# A nanobody against a DUF7352 protein from Rhodococcus ruber

The target was a DUF7352 domain-containing protein from Rhodococcus ruber, and the sequence used may represent one domain of it.

Target sequence: MTRRVLRCTIAIDDYNTVTLPDDAKIVHTAPCRIQPNERIDIWYETSSPTQRLWTRIHVEGTGHPIAESTTHIGTVVCPNGLVWHLYLDNDPEESR

Starting nanobody (VHH): EVQLVESGGGLVQAGGSLRLSCVASGITIGDHFLAWYRQPPGNERDWVATILDGDTDYADSVKGRFTVSRDNAKNTLYLQMNSLEPEDTATYYCWDNNYDIWGQGTLVTVSS

In silico complex, binder last:
């Protein structure tokens, strides 16, 4: 299978659920290209882009508690000056 | 191969309506972050509308006149354009954020 980098976009919101391939490896995060104060772009490597799991991504301000069983995947500084820290749940669910 | 192909452009009188289509092949666009852009003659490509998981957003210049939607069964993104003005004249492009790919564009000309 050919390995490639793909992108998904999430809202800056209390709760984010996306589908990611089960072999996804997050390689970069940045403010969204179109709506950089409202959304975050996430890049990931995968060779199996169609086999997806439901994945929760937590978006936390500096000083906020971090949920257990999560892994830091990036920190973004938005043009409005706000800073968001992204954490991926370690136990994703199977997508249908 | 992966492609986006726009259609539905043409010549229309001011006040008229058009519906643009963007058909995807080689990928399934159902949950992708999708957008319409337009490039007026001699100008840069400007953002028009986005759709992600049923959430839509529009540039101020088209709010209330344009509606973006998609039909997952047909793997197609739409732009319904109503109350067209001469300033809407442009080549319209669809864009898939997830693959970072563009269509070849469809020309819309609005005459006064």
């Amino acid at each position: 299978m050919t390995r490639r980098v793909l992108r998904c976009t999430i809202a800056i919101d209390d709760y984010n659920t996306v589908t990611l391939p089960d072999d996804a490896k997050i390689v970069h995060t940045a403010p969204c290209r179109i709506q950089p104060n409202e959304r975050i772009d996430i890049w990931y490597e995968t060779s199996s882009p169609t086999q997806r799991l439901w994945t929760r991504i937590h978006v936390e301000g500096t000083g906020h508690p971090i949920a257990e069983s999560t892994t830091h995947i990036g920190t973004v500084v938005c043009p409005n000056g706000l800073v968001w820290h992204l954490y991926l749940d370690n136990d994703p669910e199977e997508s249908r | 191969e992966v492609q986006l192909v726009e259609s539905g452009g043409g010549l229309v009188q001011a006040g008229g309506s058009l519906r643009l289509s963007c058909v995807a092949s080689g990928i399934t666009i159902g949950d992708h972050f999708l957008a319409w852009y337009r490039q007026p003659p001699g100008n840069e490509r400007d953002w028009v509308a986005t759709i992600l998981d049923g959430d839509t957003d529009y540039a101020d210049s088209v709010k209330g006149r344009f509606t973006v939607s998609r039909d997952n069964a047909k793997n197609t993104l739409y732009l319904q354009m109503n109350s067209l003005e001469p300033e809407d004249t442009a080549t319209y492009y669809c864009w898939d954020n997830n693959y970072d790919i563009w269509g070849q564009g469809t020309l819309v000309t609005v005459s006064s």

The site combined strand residues, including target L6, R7, T9, T19 and R39, with a loop running from C32 to Q35. It offered several positively charged arginines alongside the hydrophobic side chains of L6 and I34. The starting nanobody laid CDR3 along R7 and gathered residues from all three CDRs and the framework around I34.

All structures and binding effects here were computed, not measured, and may be mistaken. Residues are numbered sequentially along each chain, without an antibody numbering scheme. Every replacement was made in the nanobody, on the running best, and judged against it.

## Around target I34 and R7

A35S, in CDR1, was predicted to be deleterious. Binder A35 had only grazed target I34, yet the serine design could not be placed on the target with confidence. A hydroxyl may be poorly accommodated beside that hydrophobic side chain, though so faint a contact explains little.

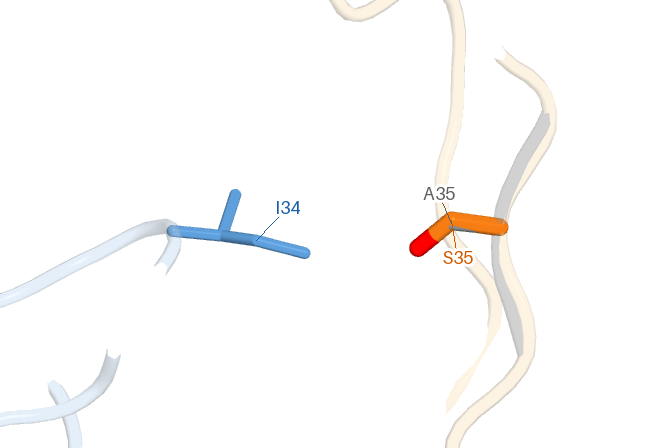
A35S overlaid on the earlier design's pose near target I34, with the old side chain in gray, the new one in orange and target residues in blue. Each close-up shows one of several predicted models, with close polar atoms joined by dashes; a bond that most other predictions lack is treated as absent in the text.

Predicted affinity fell with D100E in CDR3. Binder D100 had formed salt bridges with target R7 and R33, and the glutamate design had no reliable pose. Since the charge was unchanged, the extra methylene probably put the carboxylate in a less useful position.

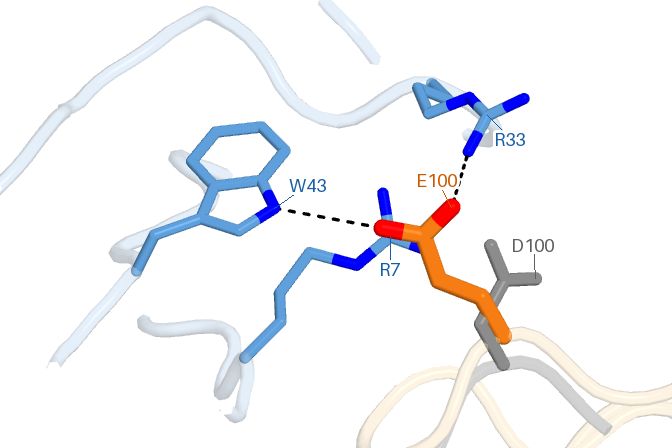
D100E with target R7, R33 and W43.

T50E, in CDR2, was predicted to be harmful. The threonine had packed against target I34, while glutamate left the binding mode uncertain. Even on an arginine-rich target, a charge is likely to be costly where its immediate neighbour is hydrophobic.

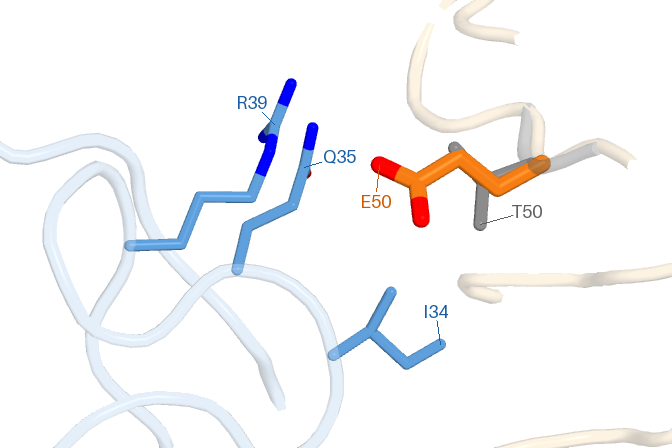
T50E overlaid on the earlier pose, with target I34, Q35 and R39.

With N97R in CDR3, predicted affinity dropped. Binder N97 had hydrogen-bonded to target R7 and T9, packed against R7, and made a further hydrogen bond to R7 through its backbone. No dependable complex emerged with arginine, which was presumably too long for this spot and brought positive charge close to R7.

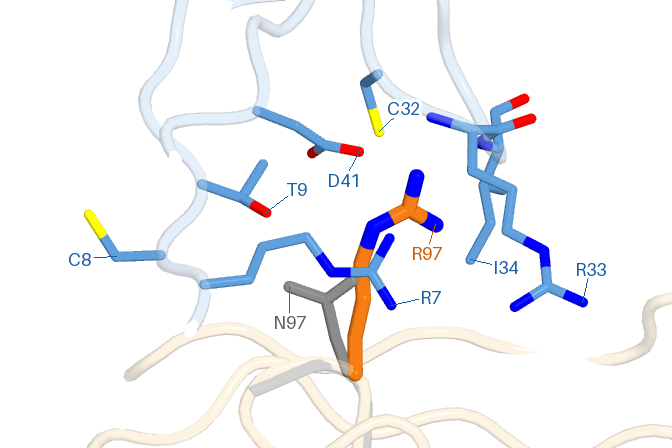
N97R overlaid on the earlier pose, with target R7, C8, T9, C32, R33, I34 and D41.

W95Q, also in CDR3, was predicted to be deleterious. The tryptophan had rested against target R33 and I34, and the glutamine design lacked a convincing pose. A broad aromatic ring can cover both an arginine and an aliphatic side chain, which a smaller, flexible amide probably could not do.

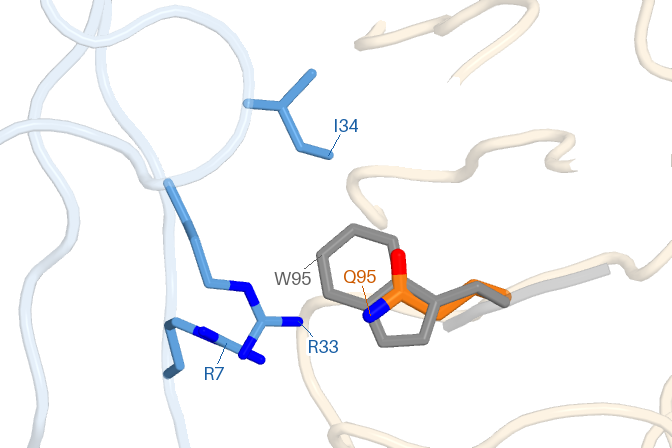
W95Q with target R7, R33 and I34.

Y99D lowered predicted affinity. Binder Y99, in CDR3, had packed against target L6, and with aspartate the model settled on no clear arrangement. Exchanging the ring for a short, charged group would have removed most of the surface available to cover the leucine.

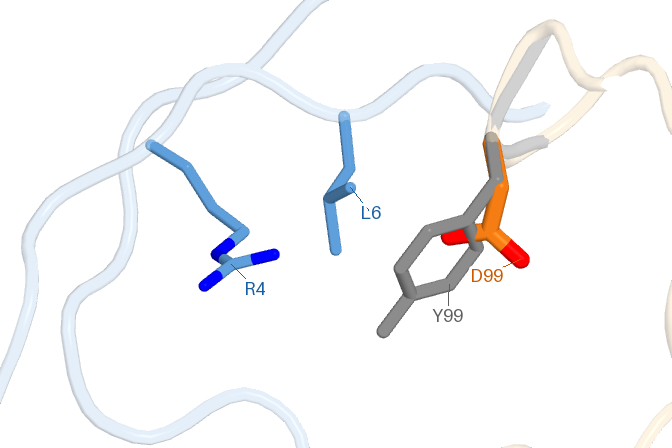
Y99D overlaid on the earlier pose, with target R4 and L6.

N97L was predicted to be harmful and gave no trustworthy pose. Leucine is close to asparagine in size, but its side chain cannot form hydrogen bonds. This suggested that filling the space beside target R7 and T9 was not enough without the polar contacts.

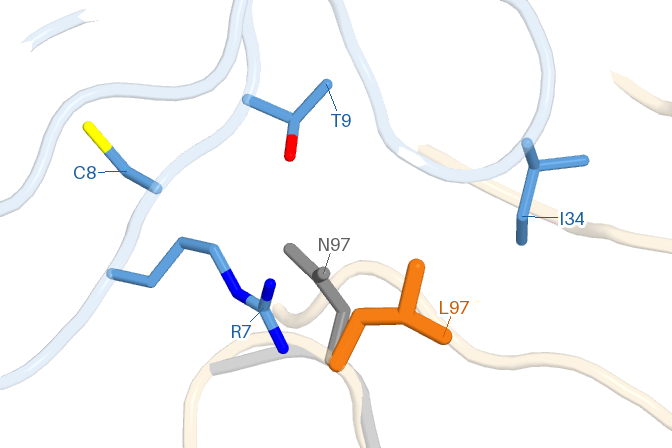
N97L overlaid on the earlier pose, with target R7, C8, T9 and I34.

For Y99L, the predicted effect was deleterious. The tyrosine's contact with target L6 gave way to an uncertain placement of the whole nanobody. Leucine kept the position hydrophobic, so the size or flat shape of the ring appeared to matter too.

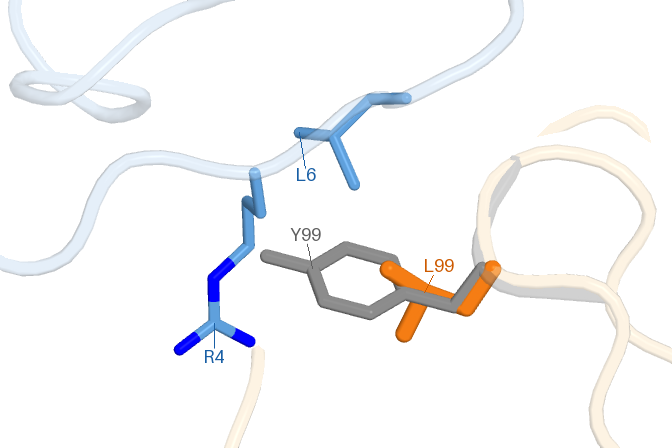
Y99L overlaid on the earlier pose, with target R4 and L6.

Predicted affinity declined with A35F. Where alanine had just brushed target I34, phenylalanine yielded no well-defined complex, perhaps because the ring crowded the interface or the nanobody's own side chains. Together with A35S, this pointed to a small, nonpolar residue here. The starting design remained the running best.

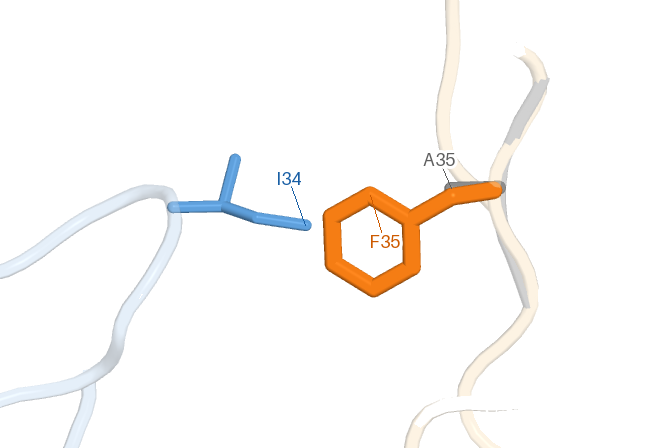
A35F overlaid on the earlier pose, with target I34.

## CDR2 and target Q35

T50L was predicted to be beneficial and became the running best. Binder L50 kept the packing that threonine had made with target I34 and extended it to Q35. Set beside T50E, this suggested that extra reach was useful at this position when the side chain was nonpolar.

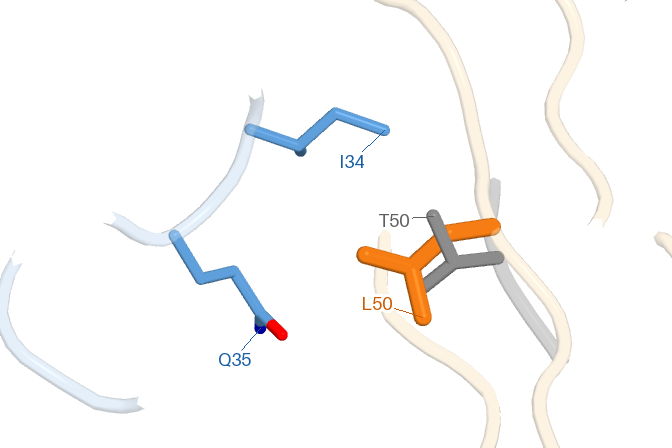
T50L with target I34 and Q35.

Predicted affinity rose sharply with D57S, making T50L/D57S the running best. Both aspartate and serine at this CDR2 position hydrogen-bonded to target Q35, so the contacts did not explain the size of the gain. One possibility is that serine supplied the bond without the cost of stripping water from a charged group.

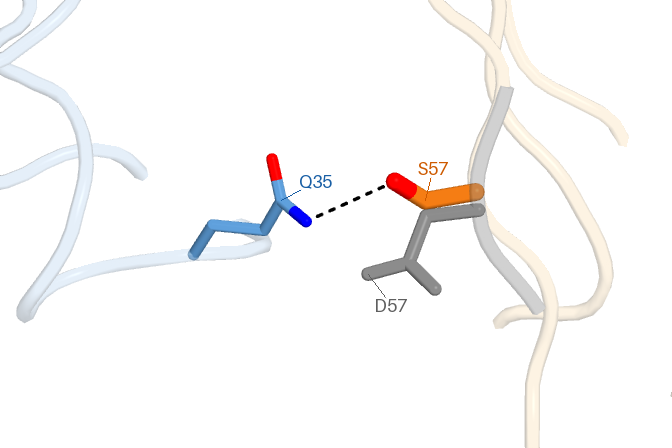
D57S with target Q35.

## The target strand from R4 to T9

N97Q was predicted to be strongly deleterious. Glutamine retained the amide with which asparagine had engaged target R7 and T9, but the design could not be positioned reliably. The hydrogen bonds seemed to depend on holding that group at a particular distance from the backbone.

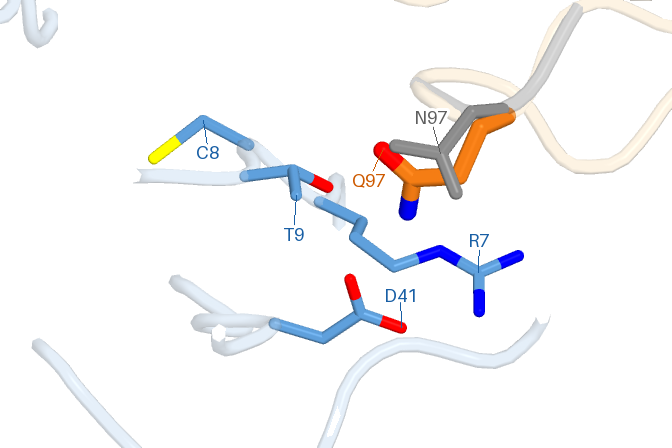
N97Q overlaid on the earlier pose, with target R7, C8, T9 and D41.

Y99L, now made on T50L/D57S, caused a large fall in predicted affinity. This time there was a pose to inspect, and leucine made only glancing contact with target L6, where tyrosine had packed against it. Binder F33 gained packing with target I34, which evidently did not compensate.

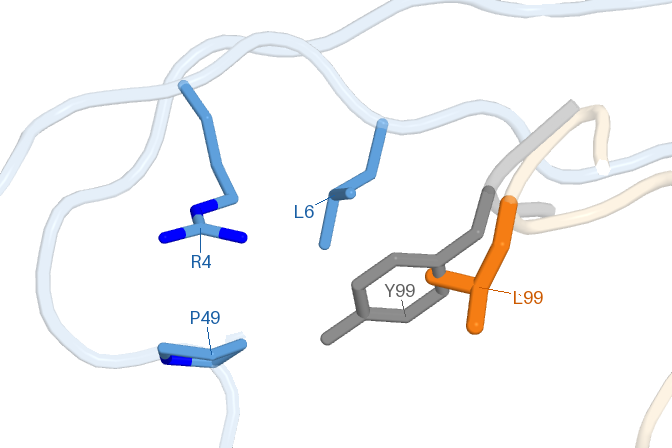
Y99L with target R4, L6 and P49.

N97W was predicted to be very harmful. The compact network that asparagine had formed with target R7 and T9 gave way to an unresolved binding mode. The indole was probably too bulky, and it could not reproduce the amide's pairing of a hydrogen-bond donor with an acceptor.

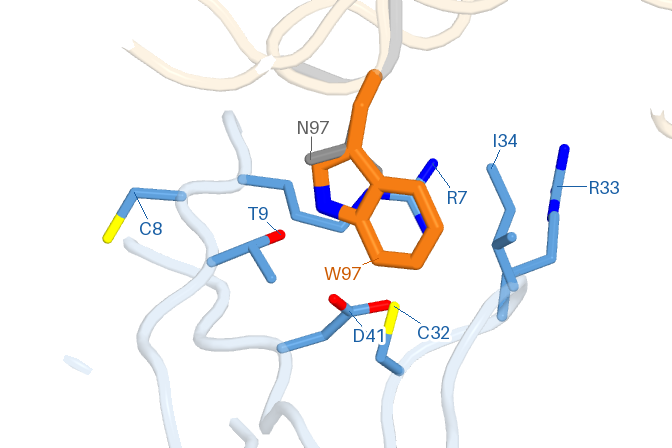
N97W overlaid on the earlier pose, with target R7, C8, T9, C32, R33, I34 and D41.

With F33H in CDR1, predicted affinity fell steeply. In the running best, binder F33 had packed against target T9 and C32. Histidine exchanged that packing for a hydrogen bond to T9. The new bond was apparently worth less than the nonpolar cover of the phenyl ring, a reminder that gaining a polar contact need not improve an interface.

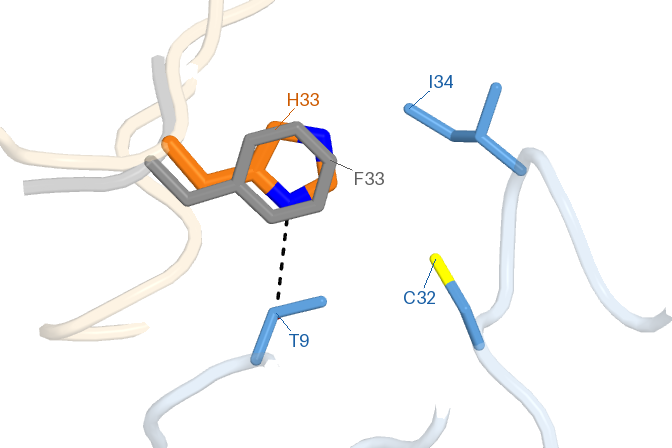
F33H with target T9, C32 and I34.

Y99W was predicted to be helpful, and T50L/D57S/Y99W became the running best. Tryptophan kept the contact with target L6 and also packed against R4 and P49. The gain came despite the loss of the salt bridge between binder D100 and target R33. Read alongside the aspartate and leucine designs, it suggested that this patch rewarded a broad aromatic surface.

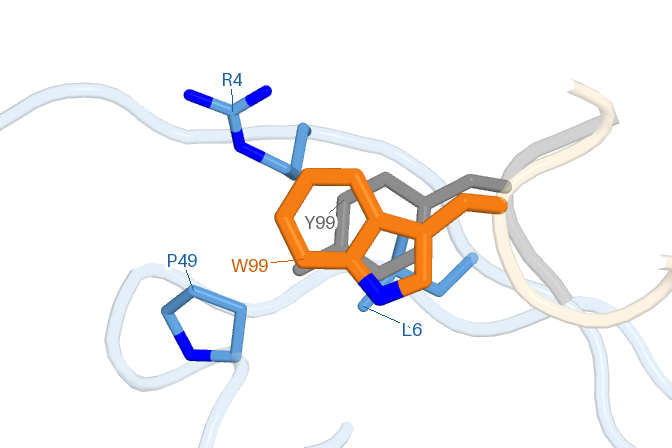
Y99W with target R4, L6 and P49.

N97S reduced predicted affinity by a wide margin. Serine preserved the backbone hydrogen bond to target R7 but lost the other hydrogen bonds to R7 and T9, as well as the packing on R7. Binder N98 gained a hydrogen bond to the R7 backbone without rescuing the design. Serine was likely too short to do the work of the asparagine amide.

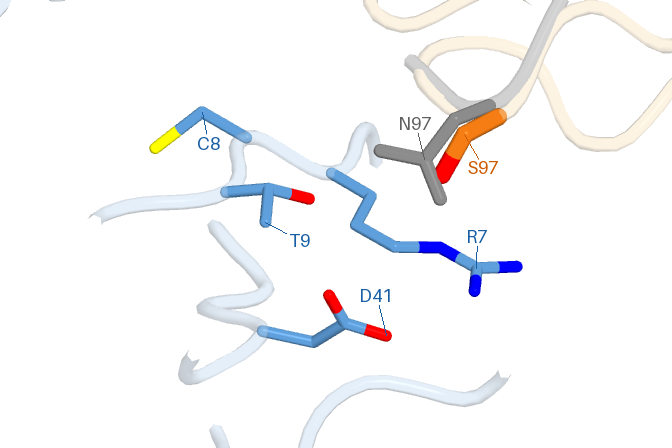
N97S with target R7, C8, T9 and D41.

## The flanks at target R39 and R52

L52F, in CDR2, was predicted to be neutral, and the running best was kept. Leucine had packed against target R39, and phenylalanine did the same while also reaching T9. The position seemed to accept either hydrophobic side chain, with no clear return on the added contact.

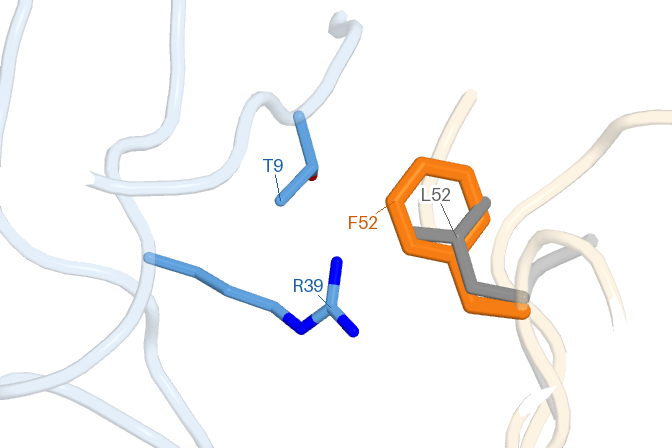
L52F with target T9 and R39.

G30D, in CDR1, was predicted to be harmless but no improvement, so it was not carried forward. Glycine had made no consistent contact with the target, and aspartate came only into marginal contact with target R52. Opposite charges probably contribute little when they meet so loosely at the edge of an interface.

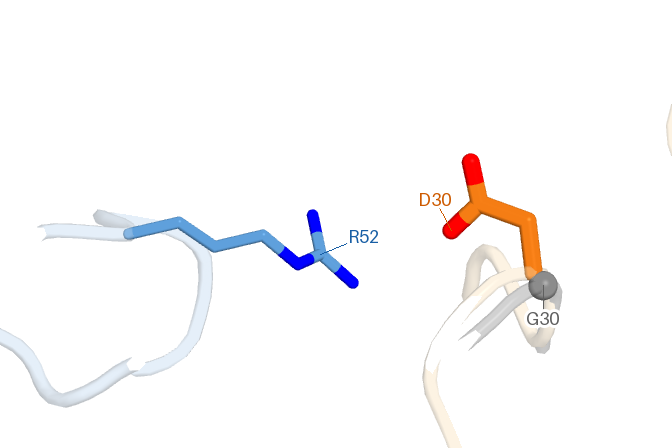
G30D with target R52.

## What the target wants from a binder

The best design overall was T50L/D57S/Y99W, which had a confidently modelled interface and was predicted to bind far better than the starting nanobody.

Final sequence: EVQLVESGGGLVQAGGSLRLSCVASGITIGDHFLAWYRQPPGNERDWVALILDGDTSYADSVKGRFTVSRDNAKNTLYLQMNSLEPEDTATYYCWDNNWDIWGQGTLVTVSS

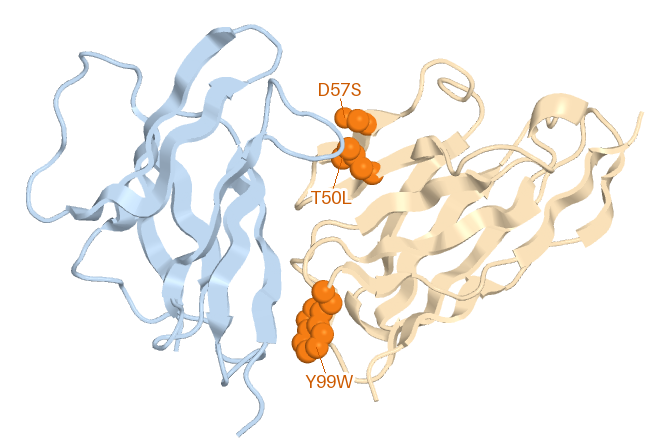
The whole final complex, with the target in pale blue, the nanobody in pale orange and the side chains that differ from the start as orange spheres.

The predictions favored a precise polar fit along the target strand at R7 and T9. Binder N97 was central to it, and longer, shorter, nonpolar and aromatic substitutes were all predicted to be deleterious. Beside it, binder N98 paired backbone to backbone with R7, and D100 formed a salt bridge with the same arginine. Aspartate was preferred to glutamate there, although its bridge to target R33 appeared dispensable.

Around that polar centre, the predictions favored aromatic and aliphatic packing. Binder position 99 did best with tryptophan over target R4, L6 and P49. Binder F33 covered target T9 and C32, and W95 lay against R7 and R33 in the final complex, with a more polar substitute faring worse at each. Target I34 was met by binder L50 and the framework residues Y37 and W47, while nearby position 35 was best left as alanine. For the hydrogen bond to target Q35, a small, neutral serine at binder position 57 was strongly preferred to aspartate.

The flanks looked more tolerant, accepting leucine or phenylalanine at binder position 52 and glycine or aspartate at position 30. In the final model, binder D31 bonded to target T19 and formed a salt bridge with R52, H32 hydrogen-bonded to R52, and D55 paired with R39, but none of these binder residues was varied.

The predictions argued against altering N97, trading aromatic packing for smaller or more polar groups, and adding acidic residues merely because the site is rich in arginine. They favored carboxylates placed to meet an arginine directly, with nonpolar side chains over target L6 and I34.